User: The target is a Thiobacillus protein with a surface-adhesin protein E-like domain, and the binder is a nanobody.

Target sequence: MVNRLGFASLIAMSLYAITSQASEWKSIGTDDKGNIWAVDRASIVAEGNIVRSWTRIDFKEQQPYPPNGELIKHVLSVNVVNCDKHQIGVKASRLLRVDGSVITAHEDTDSNIQWQTVAPDTVVEKTMSYVCANAKKQK

Starting nanobody: QVQLVESGGGLVQAGGSLRLSCAASGFTLFMSFIYWYRQAPGKEREWVAAIISIAGSTEYADSVKGRFTISRDNAKNTVYLQMNSLKPEDTAVYYCYVSLYGDYWGQGTQVTVSA

Folding the sequences together gives this model.
């Protein structure tokens, strides 16, 4: 159903989603290049030892995407953290231009996630520590 | 204290293979944008291959697709470039480059492919 009522519903759903889901971005810190790392606090959900969350990186200087030369301003990702093993991986990501449009998007199956142990005293460790301390169990 | 150290370059005949390594210290490669670049004499530095860790993907310049493979070993914090079916036009200094947390370049390793 893609008539005017369907269109109005999509507009209302977009406004609702913006006000209900994206309102809790928490800045975790900056990295050595001055990029800002943030977590959506409302998105932090635990399933056993694995915590999922939306993370955003806002680049101070735009980063080139080598295949086509597009300039990346933002990364939006679904991160997964194993809090017991101090490991982190990426479930999904979007590379965004400065205007918010998508350069590319990717999602892994759970079995393909590239888990990595996190180095101390990094913005990645701060991100992991924050989501582990603030995880809510999914009901 | 971040370092990137390339190794594995050398002289090889056309049709041969080399494997380059880039060992990282002082940071984790997680979510990094990891690149190999090369620069031939008198030319601009050009992109060769990338691991876009946050996207879980590998990408290649058209000139090397099917011949080169980028990979990583998380336990060794090391990135590799496997170069097969080498051609004289692959002769260059090869650099690894890692972005995201900083802007880190290796010193480069020479690859020379003789006819």
């Amino acid at each position: 159903m893609v008539n005017r009522l369907g269109f109005a519903s999509l507009i209302a759903m977009s406004l609702y989603a913006i006000t209900s889901q994206a309102s809790e971005w928490k800045s975790i810190g900056t990295d050595d290049k001055g990029n800002i790392w943030a977590v959506d606090r409302a998105s932090i959900v635990a399933e056993g030892n694995i915590v999922r969350s939306w993370t955003r990186i806002d680049f101070k200087e735009q980063q080139p995407y080598p295949p086509n030369g597009e300039l990346i301003k933002h990364v939006l990702s679904v991160n997964v953290v194993n809090c017991d093993k101090h490991q982190i991986g990426v479930k999904a990501s979007r590379l965004l231009r400065v205007d918010g449009s998508v350069i590319t998007a990717h999602e892994d199956t759970d079995s393909n996630i590239q888990w990595q142990t996190v180095a101390p005293d990094t913005v990645v460790e701060k991100t992991m520590s924050y989501v582990c301390a603030n995880a809510k169990k999914q009901k | 204290q971040v370092q990137l150290v390339e190794s594995g370059g050398g002289l090889v005949q056309a049709g041969g293979s080399l494997r380059l390594s880039c060992a990282a210290s002082g940071f984790t490669l997680f979510m990094s944008f990891i690149y190999w670049y090369r620069q031939a004499p008198g030319k601009e530095r050009e992109w060769v291959a990338a691991i876009i860790s946050i996207a879980g993907s590998t990408e290649y310049a058209d000139s090397v697709k099917g011949r080169f493979t980028i990979s990583r070993d998380n336990a060794k914090n090391t990135v590799y470039l496997q170069m097969n079916s080498l051609k004289p036009e692959d002769t260059a200094v090869y650099y690894c480059y890692v972005s995201l947390y900083g802007d880190y370049w290796g010193q480069g390793t020479q690859v020379t492919v003789s006819a």

What is the site like?

Model: It is mostly strands, with neighboring loops and a little helix. Structures and binding outcomes here are all computed, not measured. Numbering runs sequentially along each chain rather than following an antibody scheme.

User: In the binder's CDR3, Gly102 grazes target Lys33. Does G102R send binding up, down, or leave it flat?

Model: About flat, by prediction, so glycine stays. Arg102 forms a salt bridge with target Asp32, but binder Ala55 loses its backbone hydrogen bond to target His106, perhaps cancelling the gain.

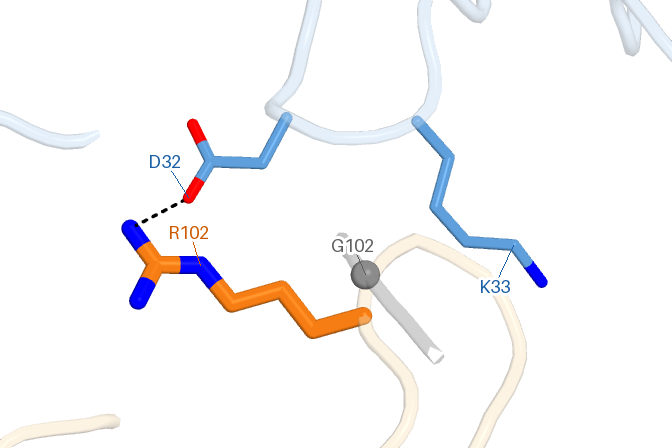
G102R beside target Asp32 and Lys33, with the old residue gray, the new orange and the target blue. Throughout, dashed lines are the polar contacts of just the one model drawn; the discussion ignores those that don't recur across predictions.

User: Met31 rests on target Trp37 and Val90, while Ser32 has no steady partner. Gly56 skims target His106 and Asp108, and Ser99 skims Gln63. Is binding better after M31T/S32N/G56N/S99D?

Model: Better, yes, as modelled, making this the best design so far. The pose shifts. Thr31 keeps target Trp37, Asn32 brushes Lys33, and Asp99 makes a backbone hydrogen bond to that lysine. Asn56 meets target Val90 and hydrogen-bonds to His106 and Asp108. These polar links plausibly help, though no mutation is isolated.

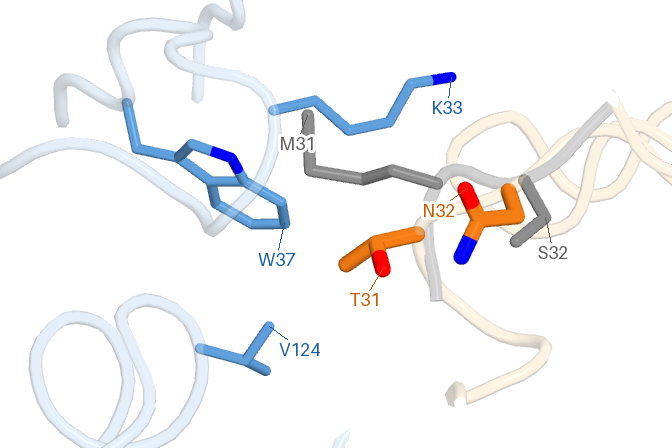
M31T/S32N near target Lys33, Trp37 and Val124, with the old binder overlaid on the new pose.

User: Ile34 has no steady contact, Glu59 touches target Tyr65 and Pro67, and Tyr101 touches target Lys33. Does I34M/E59Y/Y101R strengthen the hold?

Model: Yes, predicted binding strengthens, and all three carry forward. Tyr59 spreads across target Tyr65, Pro66, Pro67 and Thr104. Aromatic rings stack well on prolines, which may outweigh losing glutamate's hydrogen bond to Tyr65. Arg101 stays against target Lys33, and Met34 gains no partner.

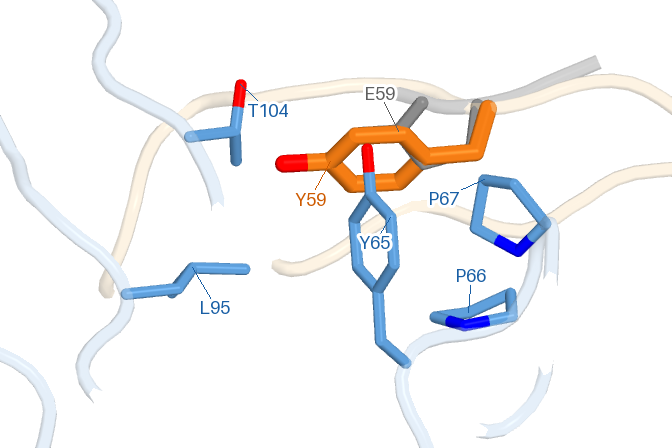
E59Y beside target Tyr65, Pro66, Pro67 and Thr104.

User: Ile54 lies against target Trp37 and Ile57, with Asn56 and Tyr59 placed as described. Does I54S/N56Q/Y59F enhance binding?

Model: No, it greatly reduces predicted binding. Ser54 loses target Ile57, Gln56 loses the hydrogen bonds, and Phe59 leaves the prolines. Serine probably fills the hydrophobic patch poorly, but any of the three could contribute.

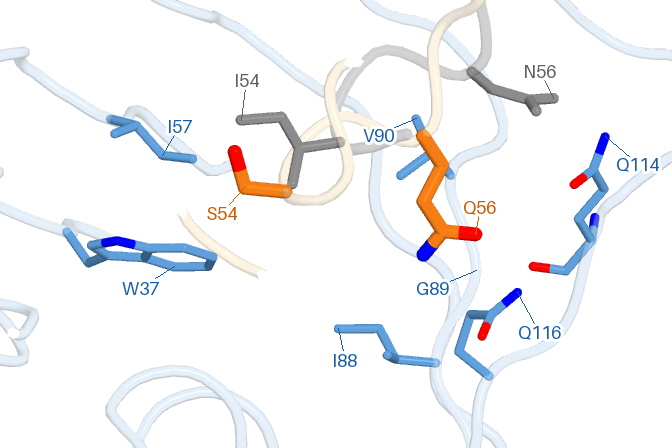
I54S/N56Q among target Trp37, Ile57 and Val90.

User: Ser57 leans on target His106. Tighter or looser after S57I?

Model: Looser, the prediction says. The isoleucine keeps that contact and adds target Leu95 and Thr104, so the contacts don't explain the decline.

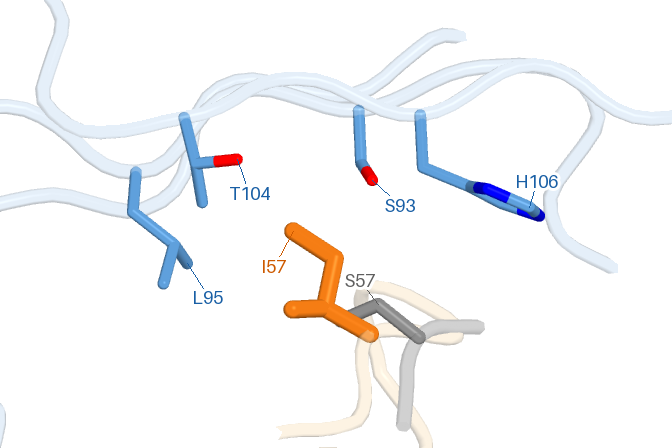
S57I near target Leu95, Thr104 and His106.

User: Asn56 bonds to target His106 and Asp108, Asp99 currently lacks a steady partner, and Arg101 touches target Lys33. Up, down, or flat with N56G/D99S/R101Y?

Model: Down, as computed. Ser99 grazes target Lys33 and Tyr101 hydrogen-bonds to Asp32. Gly56 keeps the backbone bond to target His106 but has no side chain to reach Asp108, a likely part of the cost.

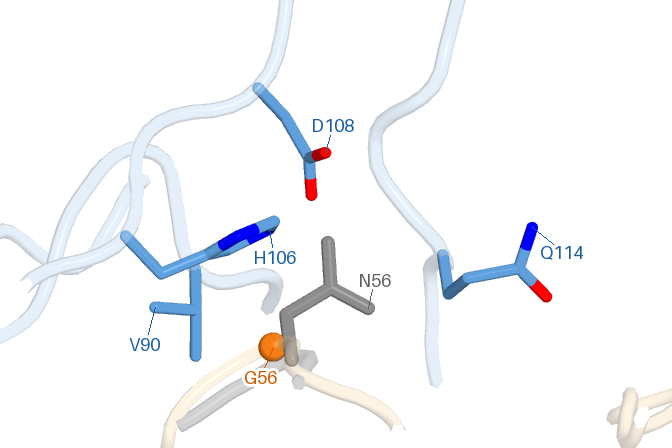
N56G beside target Val90, His106 and Asp108.

User: Phe33 contacts target Phe59, Gln63 and Ile72, and Ser53 brushes Val90. Ser57 meets target His106, and Tyr59 covers the proline stretch. Is F33Y/S53G/S57L/Y59W better, or not?

Model: Not. Predicted binding is far worse. Leu57 and Trp59 reach target Leu95, but Tyr33 loses Ile72, Gly53 has no steady contact, and Asn56 loses its His106 bond. The added bulk may unsettle CDR2.

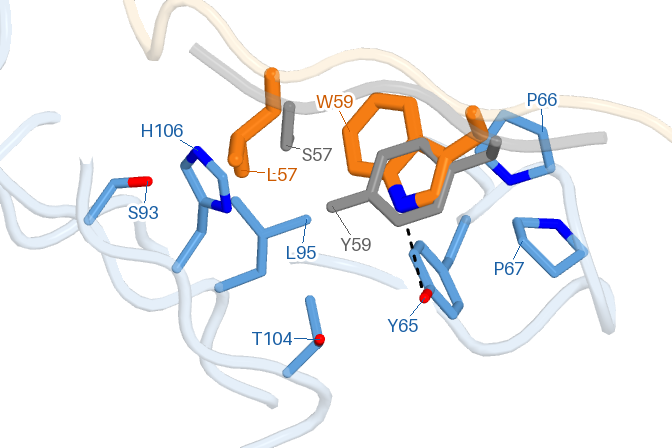
S57L/Y59W among target Tyr65, Pro66, Leu95 and His106.

User: In CDR1, Phe30 sits against target Ile88, Val90, Gln116 and Val124. Does F30Q strengthen binding?

Model: Yes, modelled binding strengthens, and this becomes the best design so far. Gln30 retains only target Val124, yet Asn56 gains Gln114, and framework Arg72 and Asn74 make new contacts with target Gln116. Removing the ring may let those residues settle closer.

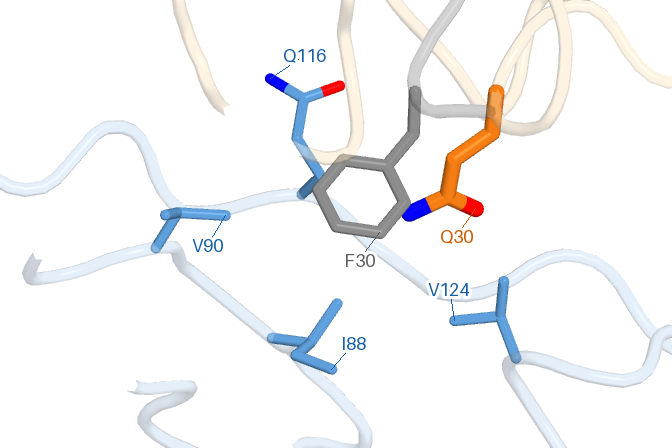
F30Q near target Ile88, Val90, Gln116 and Val124.

User: Thr31 rests on target Trp37. Does T31G enhance binding?

Model: No, expected binding falls sharply. Gly31 loses the tryptophan and merely brushes target Asp31. A side chain against that ring seems important, and glycine may also loosen the loop.

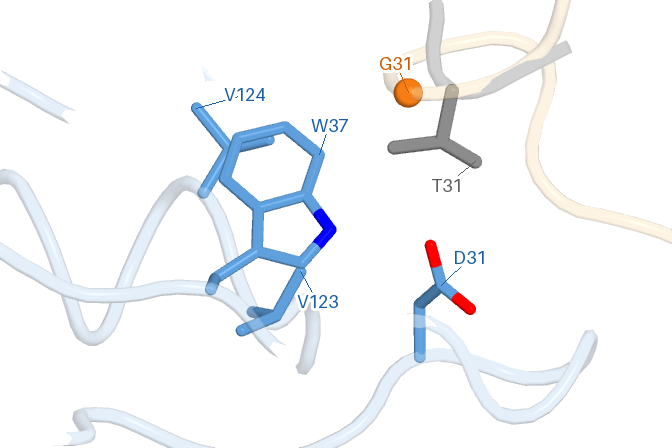
T31G beside target Asp31 and Trp37.

User: Ala55 makes a backbone hydrogen bond to target Ser93. Tighter or looser after A55N?

Model: Much looser, by prediction. Asn55 reaches target Trp37 and Ile57 and hydrogen-bonds to Ser77, but the pose shifts, separating binder Thr31 from Trp37 and Gln30 from Val124. The larger side chain probably fits only by displacing the binder.

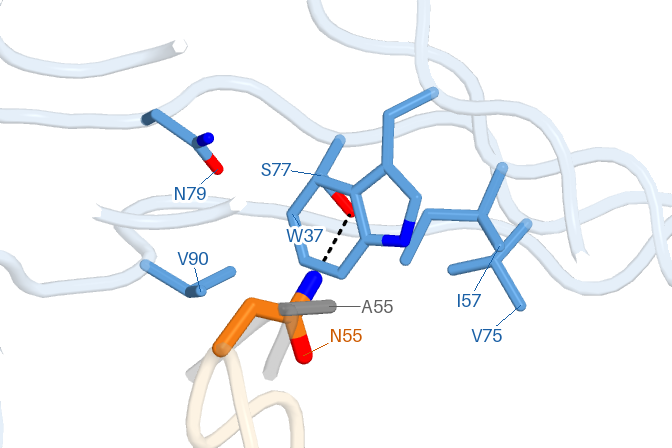
A55N near target Trp37, Ile57 and Ser77, with the old binder overlaid on the new pose.

User: Tyr35 touches target Pro66, Ala55 bonds to Ser93, and Arg101 bonds to target Asp32's backbone. Up, down, or flat with Y35F/A55L/R101F?

Model: Far down in predicted binding. The binder cannot be placed reliably, so no contacts are available to explain why.

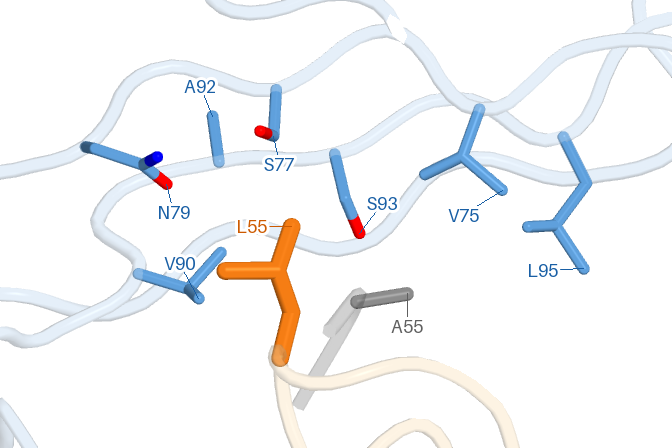
A55L overlaid on the earlier pose, near target Val75, Val90 and Ser93.

User: Thr31 meets target Trp37, Tyr35 meets Pro66, and Asn56 bonds to His106 and Asp108. Is binding better after T31I/Y35F/N56S?

Model: No, it is predicted to be much worse. Ile31 and Phe35 keep their partners, with Ile31 adding target Asp31. Ser56 retains the backbone bond but misses target Asp108, suggesting serine is too short, though the other mutations may contribute.

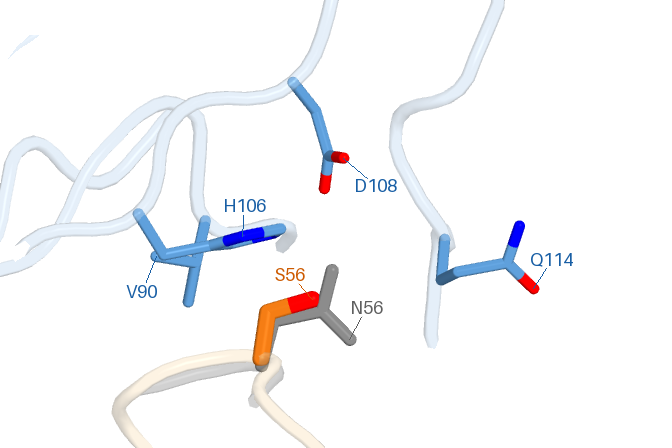
N56S beside target Val90, His106 and Asp108.

User: Ile52 and Tyr59 lie on the target's proline stretch, Ala55 bonds to Ser93, and Leu100 grazes Lys33. Does I52Y/A55L/Y59Q/L100R strengthen the hold?

Model: No, computed binding weakens. Tyr52 moves to target Ile72 and Leu95, and Leu55 meets Val75, Val90 and Ser93. Arg100 forms a salt bridge with target Asp32 but approaches positively charged Lys33. That repulsion may hurt, as may the loss of target Pro66 by binder positions 50, 52 and 59.

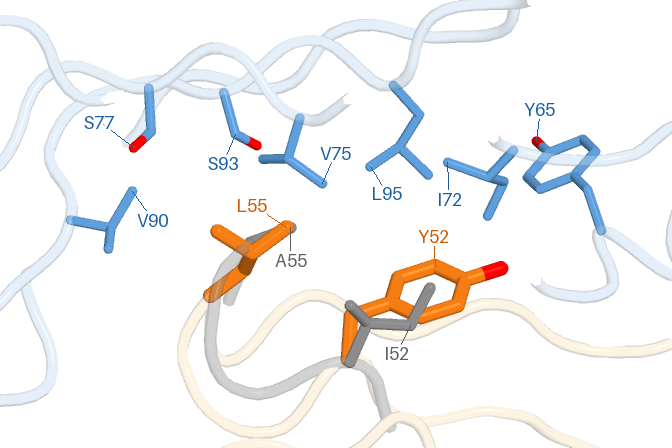
I52Y/A55L among target Ile72, Val75, Ser93 and Leu95.

User: Asp99 now makes a backbone hydrogen bond to target Lys33. Does D99S alone enhance binding?

Model: No, it greatly reduces modelled binding. Ser99 only skims target Gln63 and Pro64. Binder Tyr35 gains Pro64, while Ala50 and Ile52 lose target Pro66. Serine has the same backbone, so aspartate may act indirectly, positioning the loop or attracting the lysine.

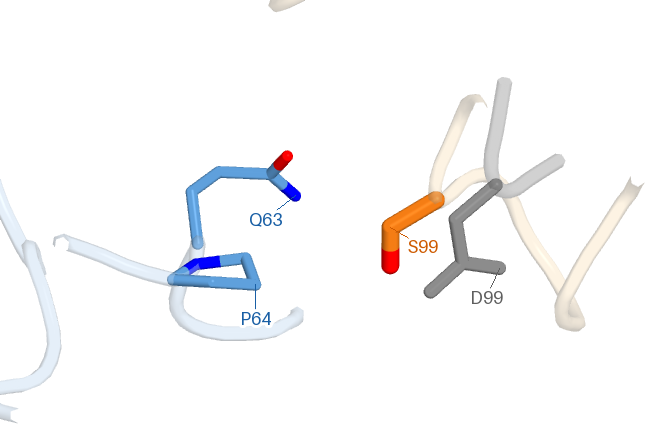
D99S near target Gln63 and Pro64.

User: Gln30 touches target Val124, and Ile54 nestles among target Trp37, Ile57, Phe59 and Val75. Asn56 holds target His106 and Asp108, and Tyr59 the prolines. Tighter or looser after Q30L/I54K/N56K/Y59R?

Model: Far looser, as predicted, with no dependable pose. Placing positive charges against largely hydrophobic surfaces is a plausible cause.

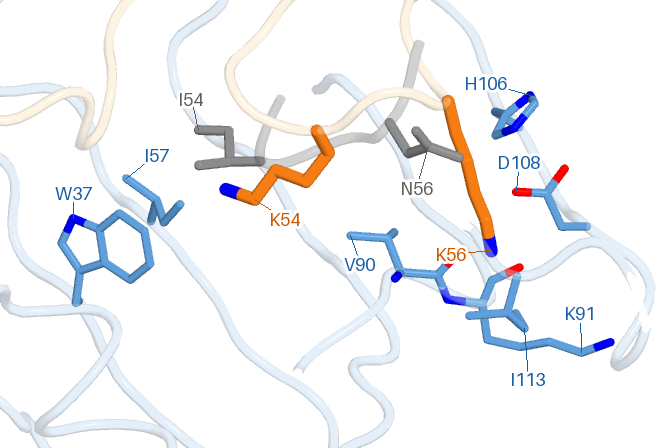
I54K/N56K overlaid on the earlier pose, near target Trp37, Ile57 and Asp108.

User: Thr28 brushes target Thr122, and Asn56 and Tyr59 have those same partners. Up, down, or flat with T28Y/N56Q/Y59F?

Model: Down, by prediction. Tyr28 settles on target Ala119 and Thr122, and Phe59 keeps the prolines. Gln56 retains target His106 but loses Asp108, perhaps because its amide extends too far.

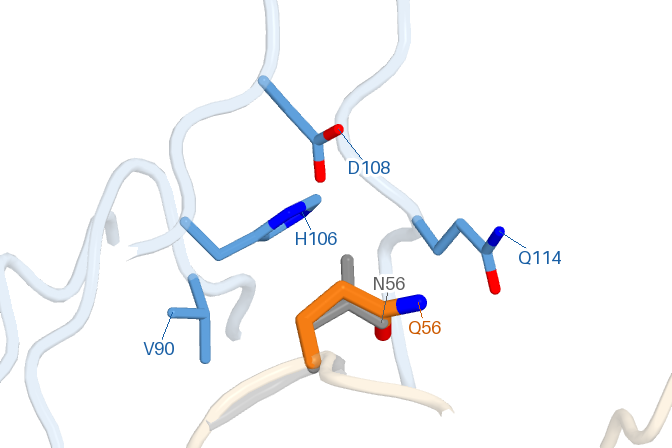
N56Q beside target Val90, His106, Asp108 and Gln114.

User: Which design is best overall?

Model: The one carrying F30Q/M31T/S32N/I34M/G56N/E59Y/S99D/Y101R, predicted to bind far better than the start, with a confidently modelled interface.

Its sequence: QVQLVESGGGLVQAGGSLRLSCAASGFTLQTNFMYWYRQAPGKEREWVAAIISIANSTYYADSVKGRFTISRDNAKNTVYLQMNSLKPEDTAVYYCYVDLRGDYWGQGTQVTVSA

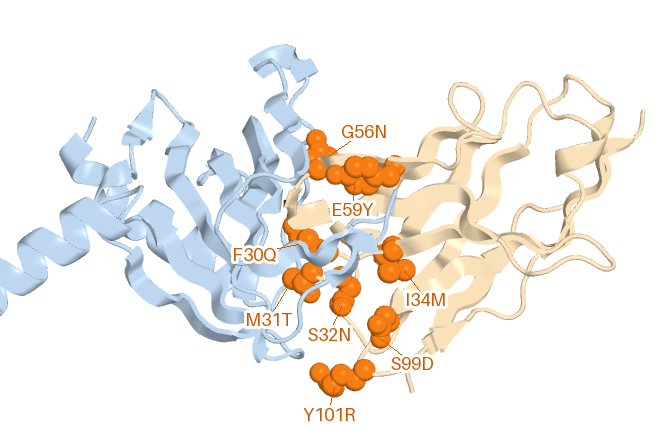
The final complex, with the target pale blue, the binder pale orange and mutated side chains as orange spheres.

User: What does this target want from a binder?

Model: In CDR2, the predictions favor hydrophobic Ile54 in the patch around target Trp37, small Ala55 beside target Ser93, Asn56 reaching target His106 and Asp108, and aromatic Tyr59 over the prolines, alongside binder Tyr35 and Trp47. The evidence for positions 54, 56 and 59 comes only from combined mutations.

Elsewhere they favor glutamine over phenylalanine at 30, Thr31 against target Trp37, and acidic Asp99 near target Lys33. They disfavor glycine at 31, larger side chains at 55 or 57, and probably positive charges across CDR2. Extra contacts alone are a poor guide, since several variants gain them while predicted binding falls.